# A minibinder against an ArsR/SmtB family transcription factor

## The starting interface

The starting design was a helical minibinder of 72 residues, modelled against an ArsR/SmtB family transcription factor from Lactobacillaceae. The target sequence may represent just one domain of that protein.

Target: MEILDLLIQAPKSVEEISKELKISVANTSRHLQVLRDSHLVKTERDGNRIIYSLSSPLITKLIQLLTDIKAKTSFLK

Starting design: SPAEEARMKRIIYYIVEKLGEKNPDIDPDALLDTLLEILEEYGGGAEDVIYDIAKGFLTPDDLAEIYRKADQ

Predicted structure:
Amino acid sequence: MEILDLLIQAPKSVEEISKELKISVANTSRHLQVLRDSHLVKTERDGNRIIYSLSSPLITKLIQLLTDIKAKTSFLK
Amino acid sequence: SPAEEARMKRIIYYIVEKLGEKNPDIDPDALLDTLLEILEEYGGGAEDVIYDIAKGFLTPDDLAEIYRKADQ
Repeated sequence: MEILDLLIQAPKSVEEISKELKISVANTSRHLQVLRDSHLVKTERDGNRIIYSLSSPLITKLIQLLTDIKAKTSFLK
Repeated sequence: SPAEEARMKRIIYYIVEKLGEKNPDIDPDALLDTLLEILEEYGGGAEDVIYDIAKGFLTPDDLAEIYRKADQ
């Protein structure tokens, strides 16, 4: 969910997400692949970088509704 | 198919119900409306999207119960 919260703000590269969350590029890329396989994010090439964004405005709305829940119910993580 | 659509609506309803039980601050009507719109937009792919999001908030036991109830 933390990656999705960042993508609500703006499309971002793997490196930008890695820096903001203070996790490795490798782990960030692994999480993004899971999200892409789940159709939650999409990609666009910007020069030699891959830019991730949420796949639909409906996904954005859903994540915003669930962000409050995730903060309060993450005890099972 | 009408039967599969009805099944997905039951799954969505039970997801919203379970999330509301676990988090009283949720807006269940807004969540329900949003999930129903995703069902319409994604069609056959909607189940994968909804399930993968639900996995982030519900336990495997919750999800198994929801699917059992939806399948009757």

The binder's helix 2 lay along a largely hydrophobic target helix, with Ala30, Thr34, Leu35, Glu37 and Ile38 covering the target's Leu58, Lys61, Leu62 and Leu65. At the end of helix 2, Glu41 and Tyr42 formed hydrogen bonds to the target's Ser56 and Ser55, respectively. Helix 3 contributed Asp52, Ile53 and Phe57, while a binder loop carrying Asn23, Asp25 and Ile26 met the target's Ile69 and Lys72.

All structures and outcomes here were computed, so each verdict comes from a prediction and none from an experiment. Each variant was made from the best design so far and compared with it. Edits always refer to binder residues.

## Helices 2 and 3 against the target

The first edit, F57Q, was predicted to be harmless. Phe57, in helix 3, had rested against the target's Met1, Leu66 and Lys70, and glutamine kept only the Leu66 contact. The broad reach of the aromatic ring therefore seemed dispensable. With nothing gained, the starting design remained the best design so far.

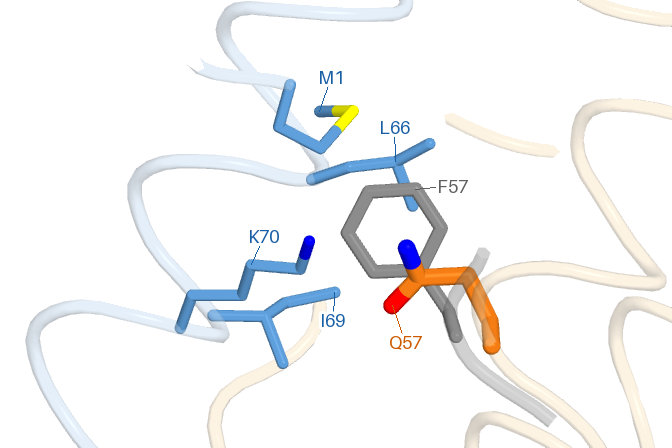
F57Q is shown near the target's Met1, Leu66, Ile69 and Lys70, with the old side chain in gray, the new one in orange and target residues in blue. Throughout, dashed lines are the polar contacts of just the one model drawn; the text goes by what most predictions agree on, which may be fewer bonds.

L35R and Y42Q, made together in helix 2, were predicted to be very harmful, and the binder could no longer be placed with confidence. Its Leu35 had touched the target's Leu62, while Tyr42 had bonded to Ser55 and leaned on the target's Ser56 and Ile59. Arginine would bring a charge to a hydrophobic surface, and glutamine lacks the flat packing face of a ring. Either could explain the loss, and both were dropped.

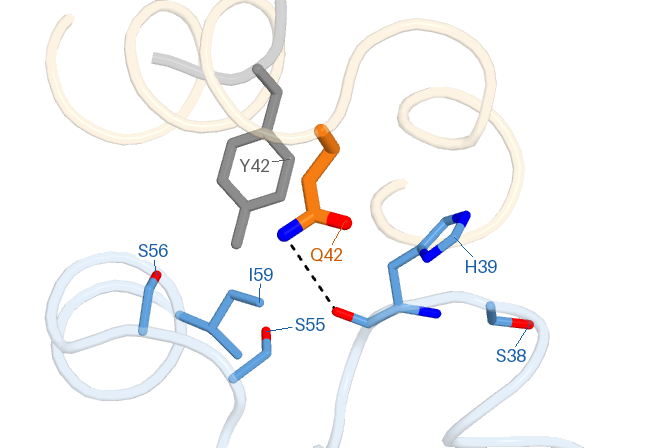
Y42Q is shown with the target's Ser38, His39, Ser55, Ser56 and Ile59.

The next variant combined V49L and F57M in helix 3 and was predicted to be harmful, with no reliable pose. Val49 had only grazed the target's Ser38, His39, Leu40 and Ile59. Since position 57 had already accepted glutamine, crowding by the longer leucine was the more plausible cause, although this pair could not establish it. Neither edit was kept.

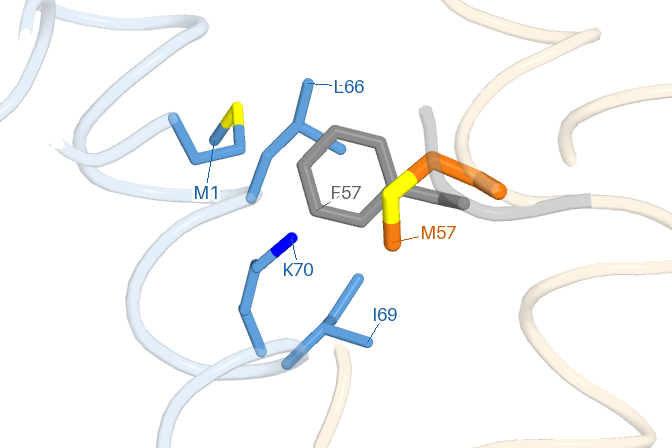
F57M is shown with the target's Met1, Leu66, Ile69 and Lys70.

## Outer positions and the packed center

For D71N, the prediction was a harmless change. Neither aspartate nor asparagine at this helix 4 position made lasting contact with the target, so removing the charge presumably mattered little. The edit was not adopted.

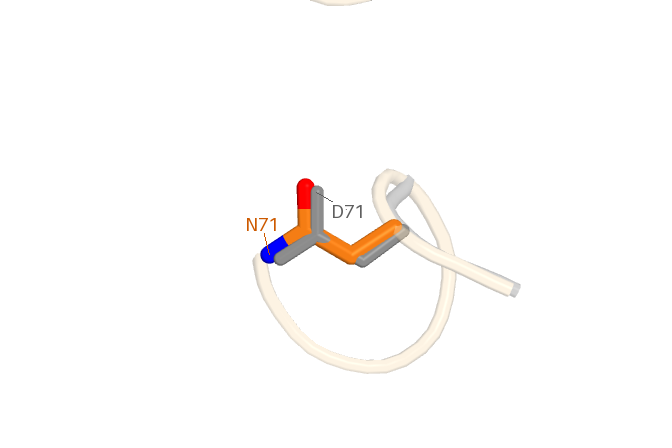
D71N is shown with the old binder laid onto the new pose and no target residue close enough to draw.

N23R with I38L was likewise predicted to be harmless. In the binder's loop, Arg23 traded asparagine's contact with the target's Ile69 for a hydrogen bond to the backbone of Leu66. In helix 2, Leu38 still touched the target's Leu58 but no longer Leu62, and the binder's Phe57 also lost the target's Lys70. The new bond may have offset the thinner packing, or none of these changes may have mattered much. The starting design stayed in place.

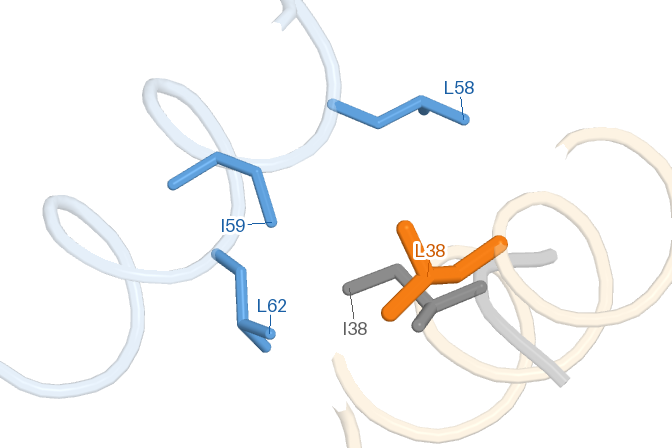
I38L is shown with the target's Leu58, Ile59 and Leu62.

Pairing Y42P with G56D was predicted to be harmful and left the binding position uncertain. Proline could not supply the hydrogen bond from Tyr42 to the target's Ser55, and it tends to disrupt helices. The binder's Gly56, in helix 3, had merely brushed the target's Lys70, where aspartate would add both bulk and charge. The two effects could not be separated, and the pair was discarded.

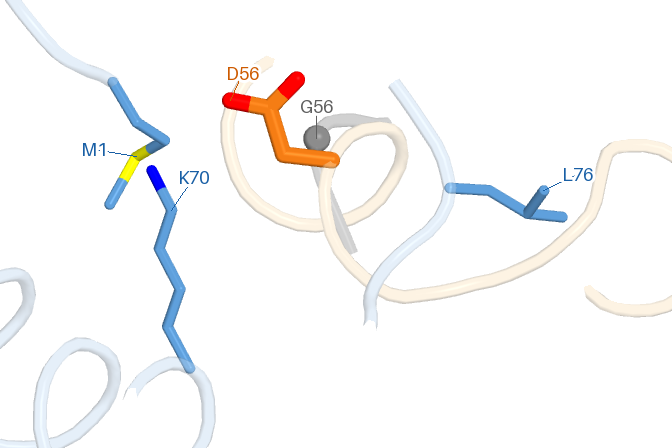
G56D is shown with the target's Met1, Lys70 and Leu76.

N23S, on its own, came out as harmless in the prediction. Serine touched the target's Ile69 just as asparagine had, suggesting that this loop position had no particular need for an amide. It offered no advantage and was left out.

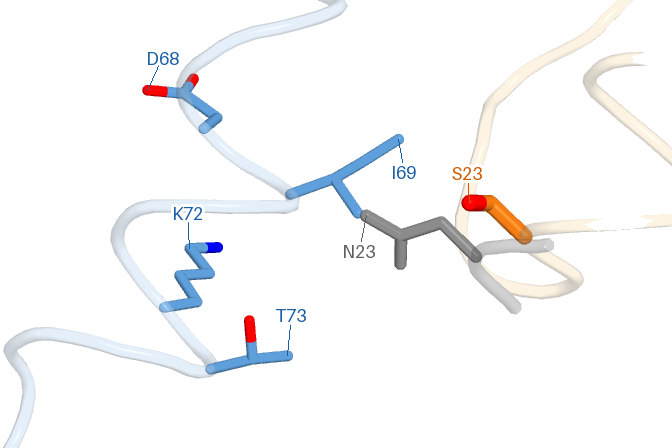
N23S is shown with the target's Asp68, Ile69, Lys72 and Thr73.

Together, I26Y and E37F were predicted to be severely harmful, and no convincing complex emerged. Ile26, in the loop, had lain against the target's Ile69, and Glu37, in helix 2, against Leu58. Both target residues are hydrophobic, but rigid aromatic rings may not have fitted the space beside them. Which substitution mattered more was unresolved, and neither was retained.

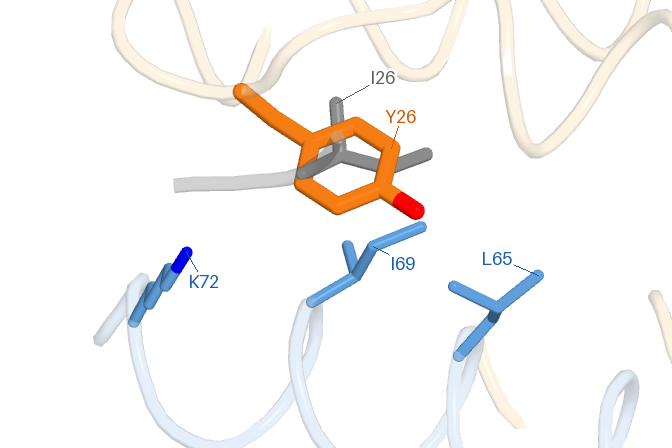
I26Y is shown with the target's Leu65, Ile69 and Lys72.

The combination of E37A and I53K was also predicted to be very harmful, again without a dependable pose. Alanine shortened the side chain that had reached the target's Leu58. Lysine replaced a helix 3 isoleucine that had sat against the target's Leu40 and Leu62. Burying a charge among leucines is usually costly, which made I53K a reasonable suspect, though it was not tested alone. The starting design was still the best design so far.

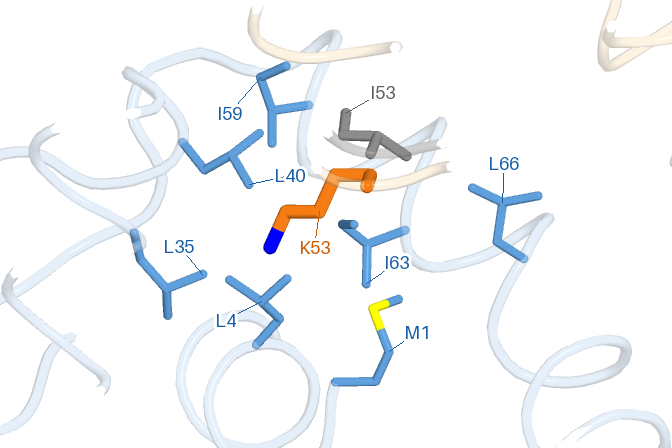
I53K is shown with the variant laid onto the earlier design's pose, among target residues including Leu4, Leu35, Leu40, Ile59 and Ile63.

## Helix 3 and the target's Ser38 to Leu40

G45A was predicted to be helpful. Gly45 had made no consistent contact, whereas the methyl group of alanine reached the target's His39. Alanine also favors helical structure more than glycine does, so it may have steadied helix 3 while filling a small gap. This variant became the best design so far.

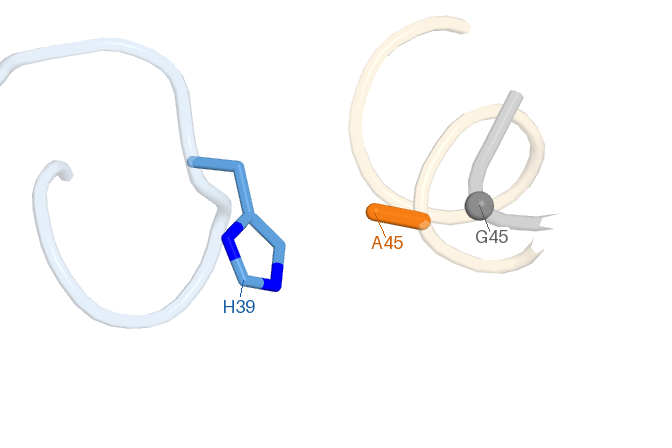
G45A is shown beside the target's His39.

Adding Y13H and D52Y was predicted to be very helpful. Position 13, in helix 1, had no persistent target contact before or after. In helix 3, Asp52 had formed a hydrogen bond to the target's Ser38; tyrosine gave this up and settled against the target's Leu35 and Leu40, while the binder's Asp48 gained a contact with Ser38. Covering those leucines with a ring was the likeliest source of the gain, but a contribution from His13 could not be excluded. Both edits were carried forward with G45A.

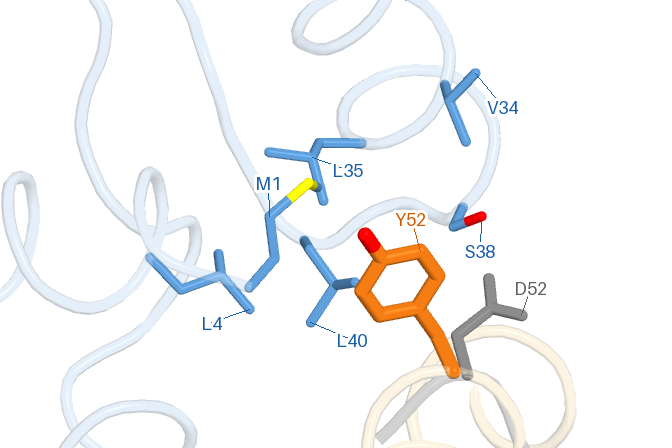
D52Y is shown with the target's Met1, Leu4, Val34, Leu35, Ser38 and Leu40.

## The surface around the target's Leu58 and Leu62

T34V was predicted to be harmless. Valine, similar in shape to threonine, preserved the contacts from helix 2 to the target's Lys61 and Leu62 and added one to Leu65. The extra hydrophobic contact brought no clear benefit, so threonine stayed.

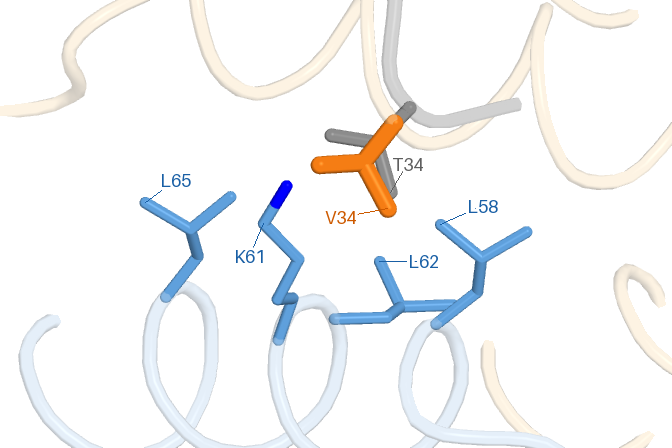
T34V is shown with the target's Leu58, Lys61, Leu62 and Leu65.

For I53L, the predicted effect was harmful. In the best design so far, Ile53 reached the target's Leu40, Leu62 and Ile63, and leucine lost the last of these. The two side chains have the same size but branch at different carbons, so the result suggested a site sensitive to shape as well as hydrophobicity. Isoleucine was kept.

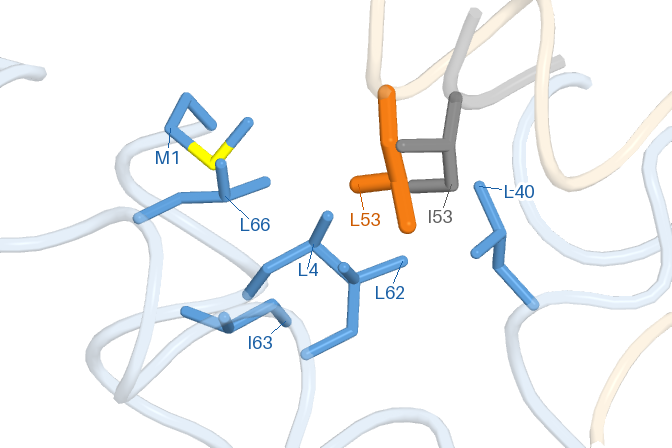
I53L is shown with target residues including Leu40, Leu62, Ile63 and Leu66.

I38F was predicted to be highly harmful, leaving no trustworthy arrangement of the two proteins. The binder's Ile38 had fitted against the target's Leu58 and Leu62. Leucine had been tolerated here alongside N23R, so the site probably accepted an aliphatic side chain of that size but lacked room for a phenyl ring. The edit was rejected.

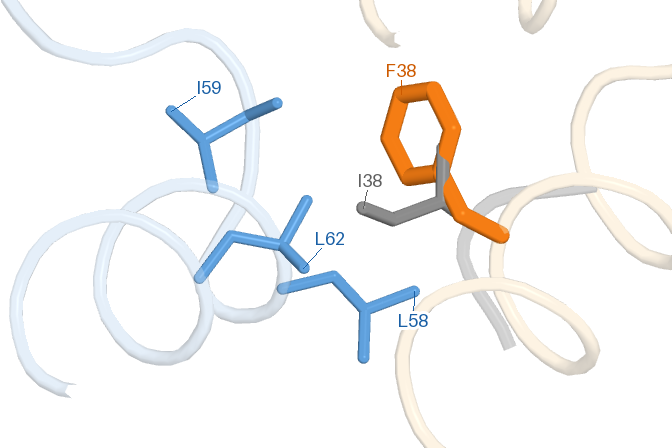
I38F is shown with the target's Leu58, Ile59 and Leu62.

Shortening a helix 2 side chain with E41N was predicted to be harmful. Asparagine still touched the target's Leu58, but the hydrogen bond to Ser56 disappeared. Glutamate's greater length and its carboxylate probably allowed it to pack against one residue while bonding to the other, and it remained in the design.

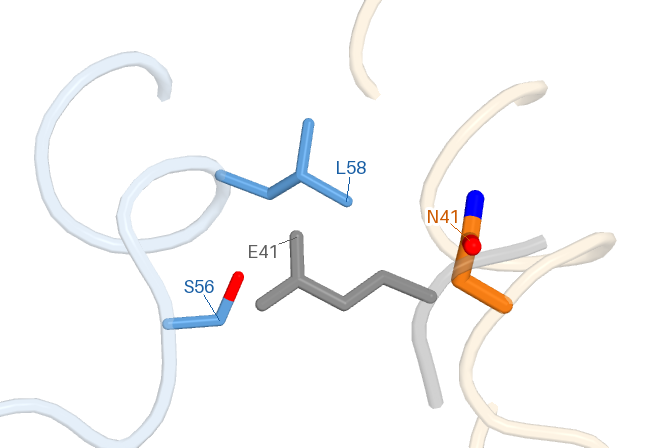
E41N is shown with the target's Ser56 and Leu58.

## The target's His39 loop and the far end of the interface

The edit V49A was predicted to be helpful. Val49 had by then been resting on the target's His39. Ala49 instead touched Leu40, and its backbone formed a hydrogen bond with the backbone of the target's Ser38. The binder's Tyr42 also gained a contact with His39, and its Tyr52 one with the target's Val34. The smaller side chain apparently let helix 3 sit closer, a reading consistent with the earlier loss when leucine was tried here with F57M. This variant became the best design so far.

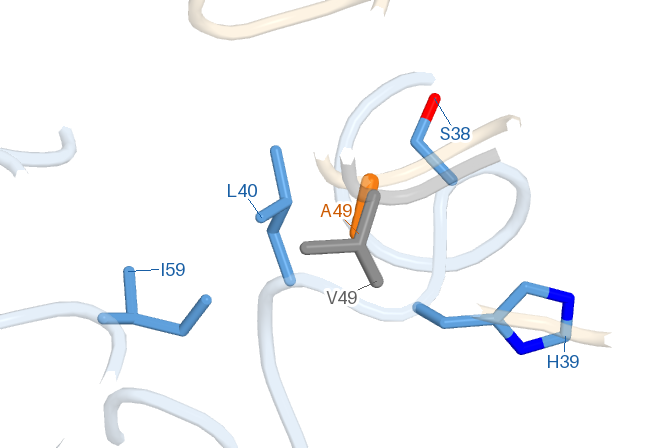
V49A is shown with the target's Ser38, His39, Leu40 and Ile59.

L31E together with A45H was predicted to be very harmful. Leu31, in helix 2, had touched the target's Leu66, whereas glutamate lay against Ile69. His45 kept alanine's contact with the target's His39 and added a hydrogen bond to it. Meanwhile, helix 2 appeared to shift: Ala30 lost the target's Leu65, and Thr34 lost Lys61 and Leu62. New contacts from the binder's Val16 and Leu19 to Ile69, and from its Leu35 to Leu65, did not compensate. The charge at position 31 or the bulk at position 45 could have displaced the binder, and both edits were dropped.

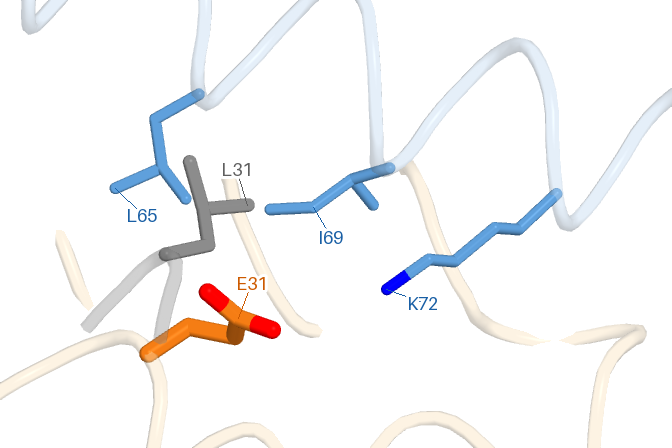
L31E is shown with the old binder laid onto the new pose, near the target's Leu65, Ile69 and Lys72.

Y42R, too, was predicted to be strongly harmful. Tyr42 had packed against the target's His39, Ser55, Ser56 and Ile59. Arginine kept the hydrogen bond to Ser55 and the contact with Ile59, and even bonded to the His39 backbone, but it lost the rest of that packing. The binder's Ala45 also lost touch with His39. Hydrogen bonds apparently could not replace the ring's broad surface, in line with the earlier paired variants carrying glutamine or proline here. Tyrosine was retained.

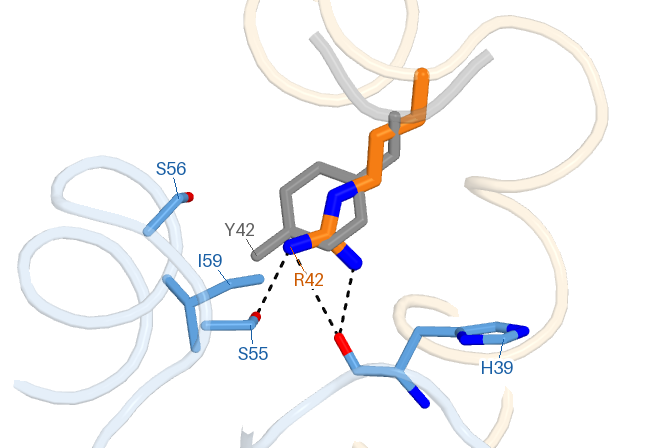
Y42R is shown with the target's His39, Ser55, Ser56 and Ile59.

## The assembled interface

The best design overall carried Y13H, G45A, V49A and D52Y. It was predicted to be far better than the start, and its interface was modelled with confidence, although whether it really binds is unknown.

Final design: SPAEEARMKRIIHYIVEKLGEKNPDIDPDALLDTLLEILEEYGGAAEDAIYYIAKGFLTPDDLAEIYRKADQ

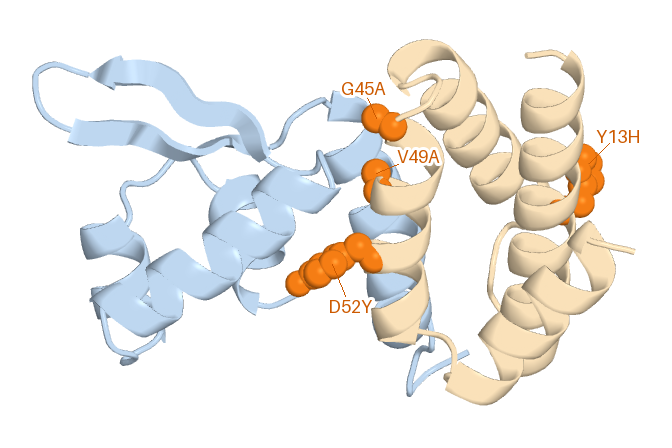
The whole final complex is shown with the target in pale blue, the binder in pale orange and the side chains that differ from the start as orange spheres.

## What this target wants from a binder

The predictions favored a closely fitted aliphatic center. Isoleucine suited binder position 38, against the target's Leu58 and Leu62, and position 53, against Leu40 and Leu62. Leucines at binder positions 31 and 35 extended this surface. At the end of helix 2, the preferred residues combined packing with hydrogen bonding: glutamate at 41 for the target's Ser56, and tyrosine at 42 for Ser55 and its neighbors.

Along helix 3, the predictions favored alanine at 45 and 49, close to the target's Ser38, His39 and Leu40. They also favored tyrosine at 52, over the target's Val34, Leu35 and Leu40, though it was only tested together with Y13H. Binder positions 23, 34, 57 and 71 tolerated some substitutions without benefit.

The clearest changes to avoid were phenylalanine at 38, leucine at 53, asparagine at 41 and arginine at 42. Paired edits also argued, less directly, against charges at 31, 35 and 53, larger side chains at 45 and 49, and aromatic rings at 26 and 37. Across this surface, the predictions rewarded side chains that matched the available space, and an added hydrogen bond did not reliably make up for lost packing.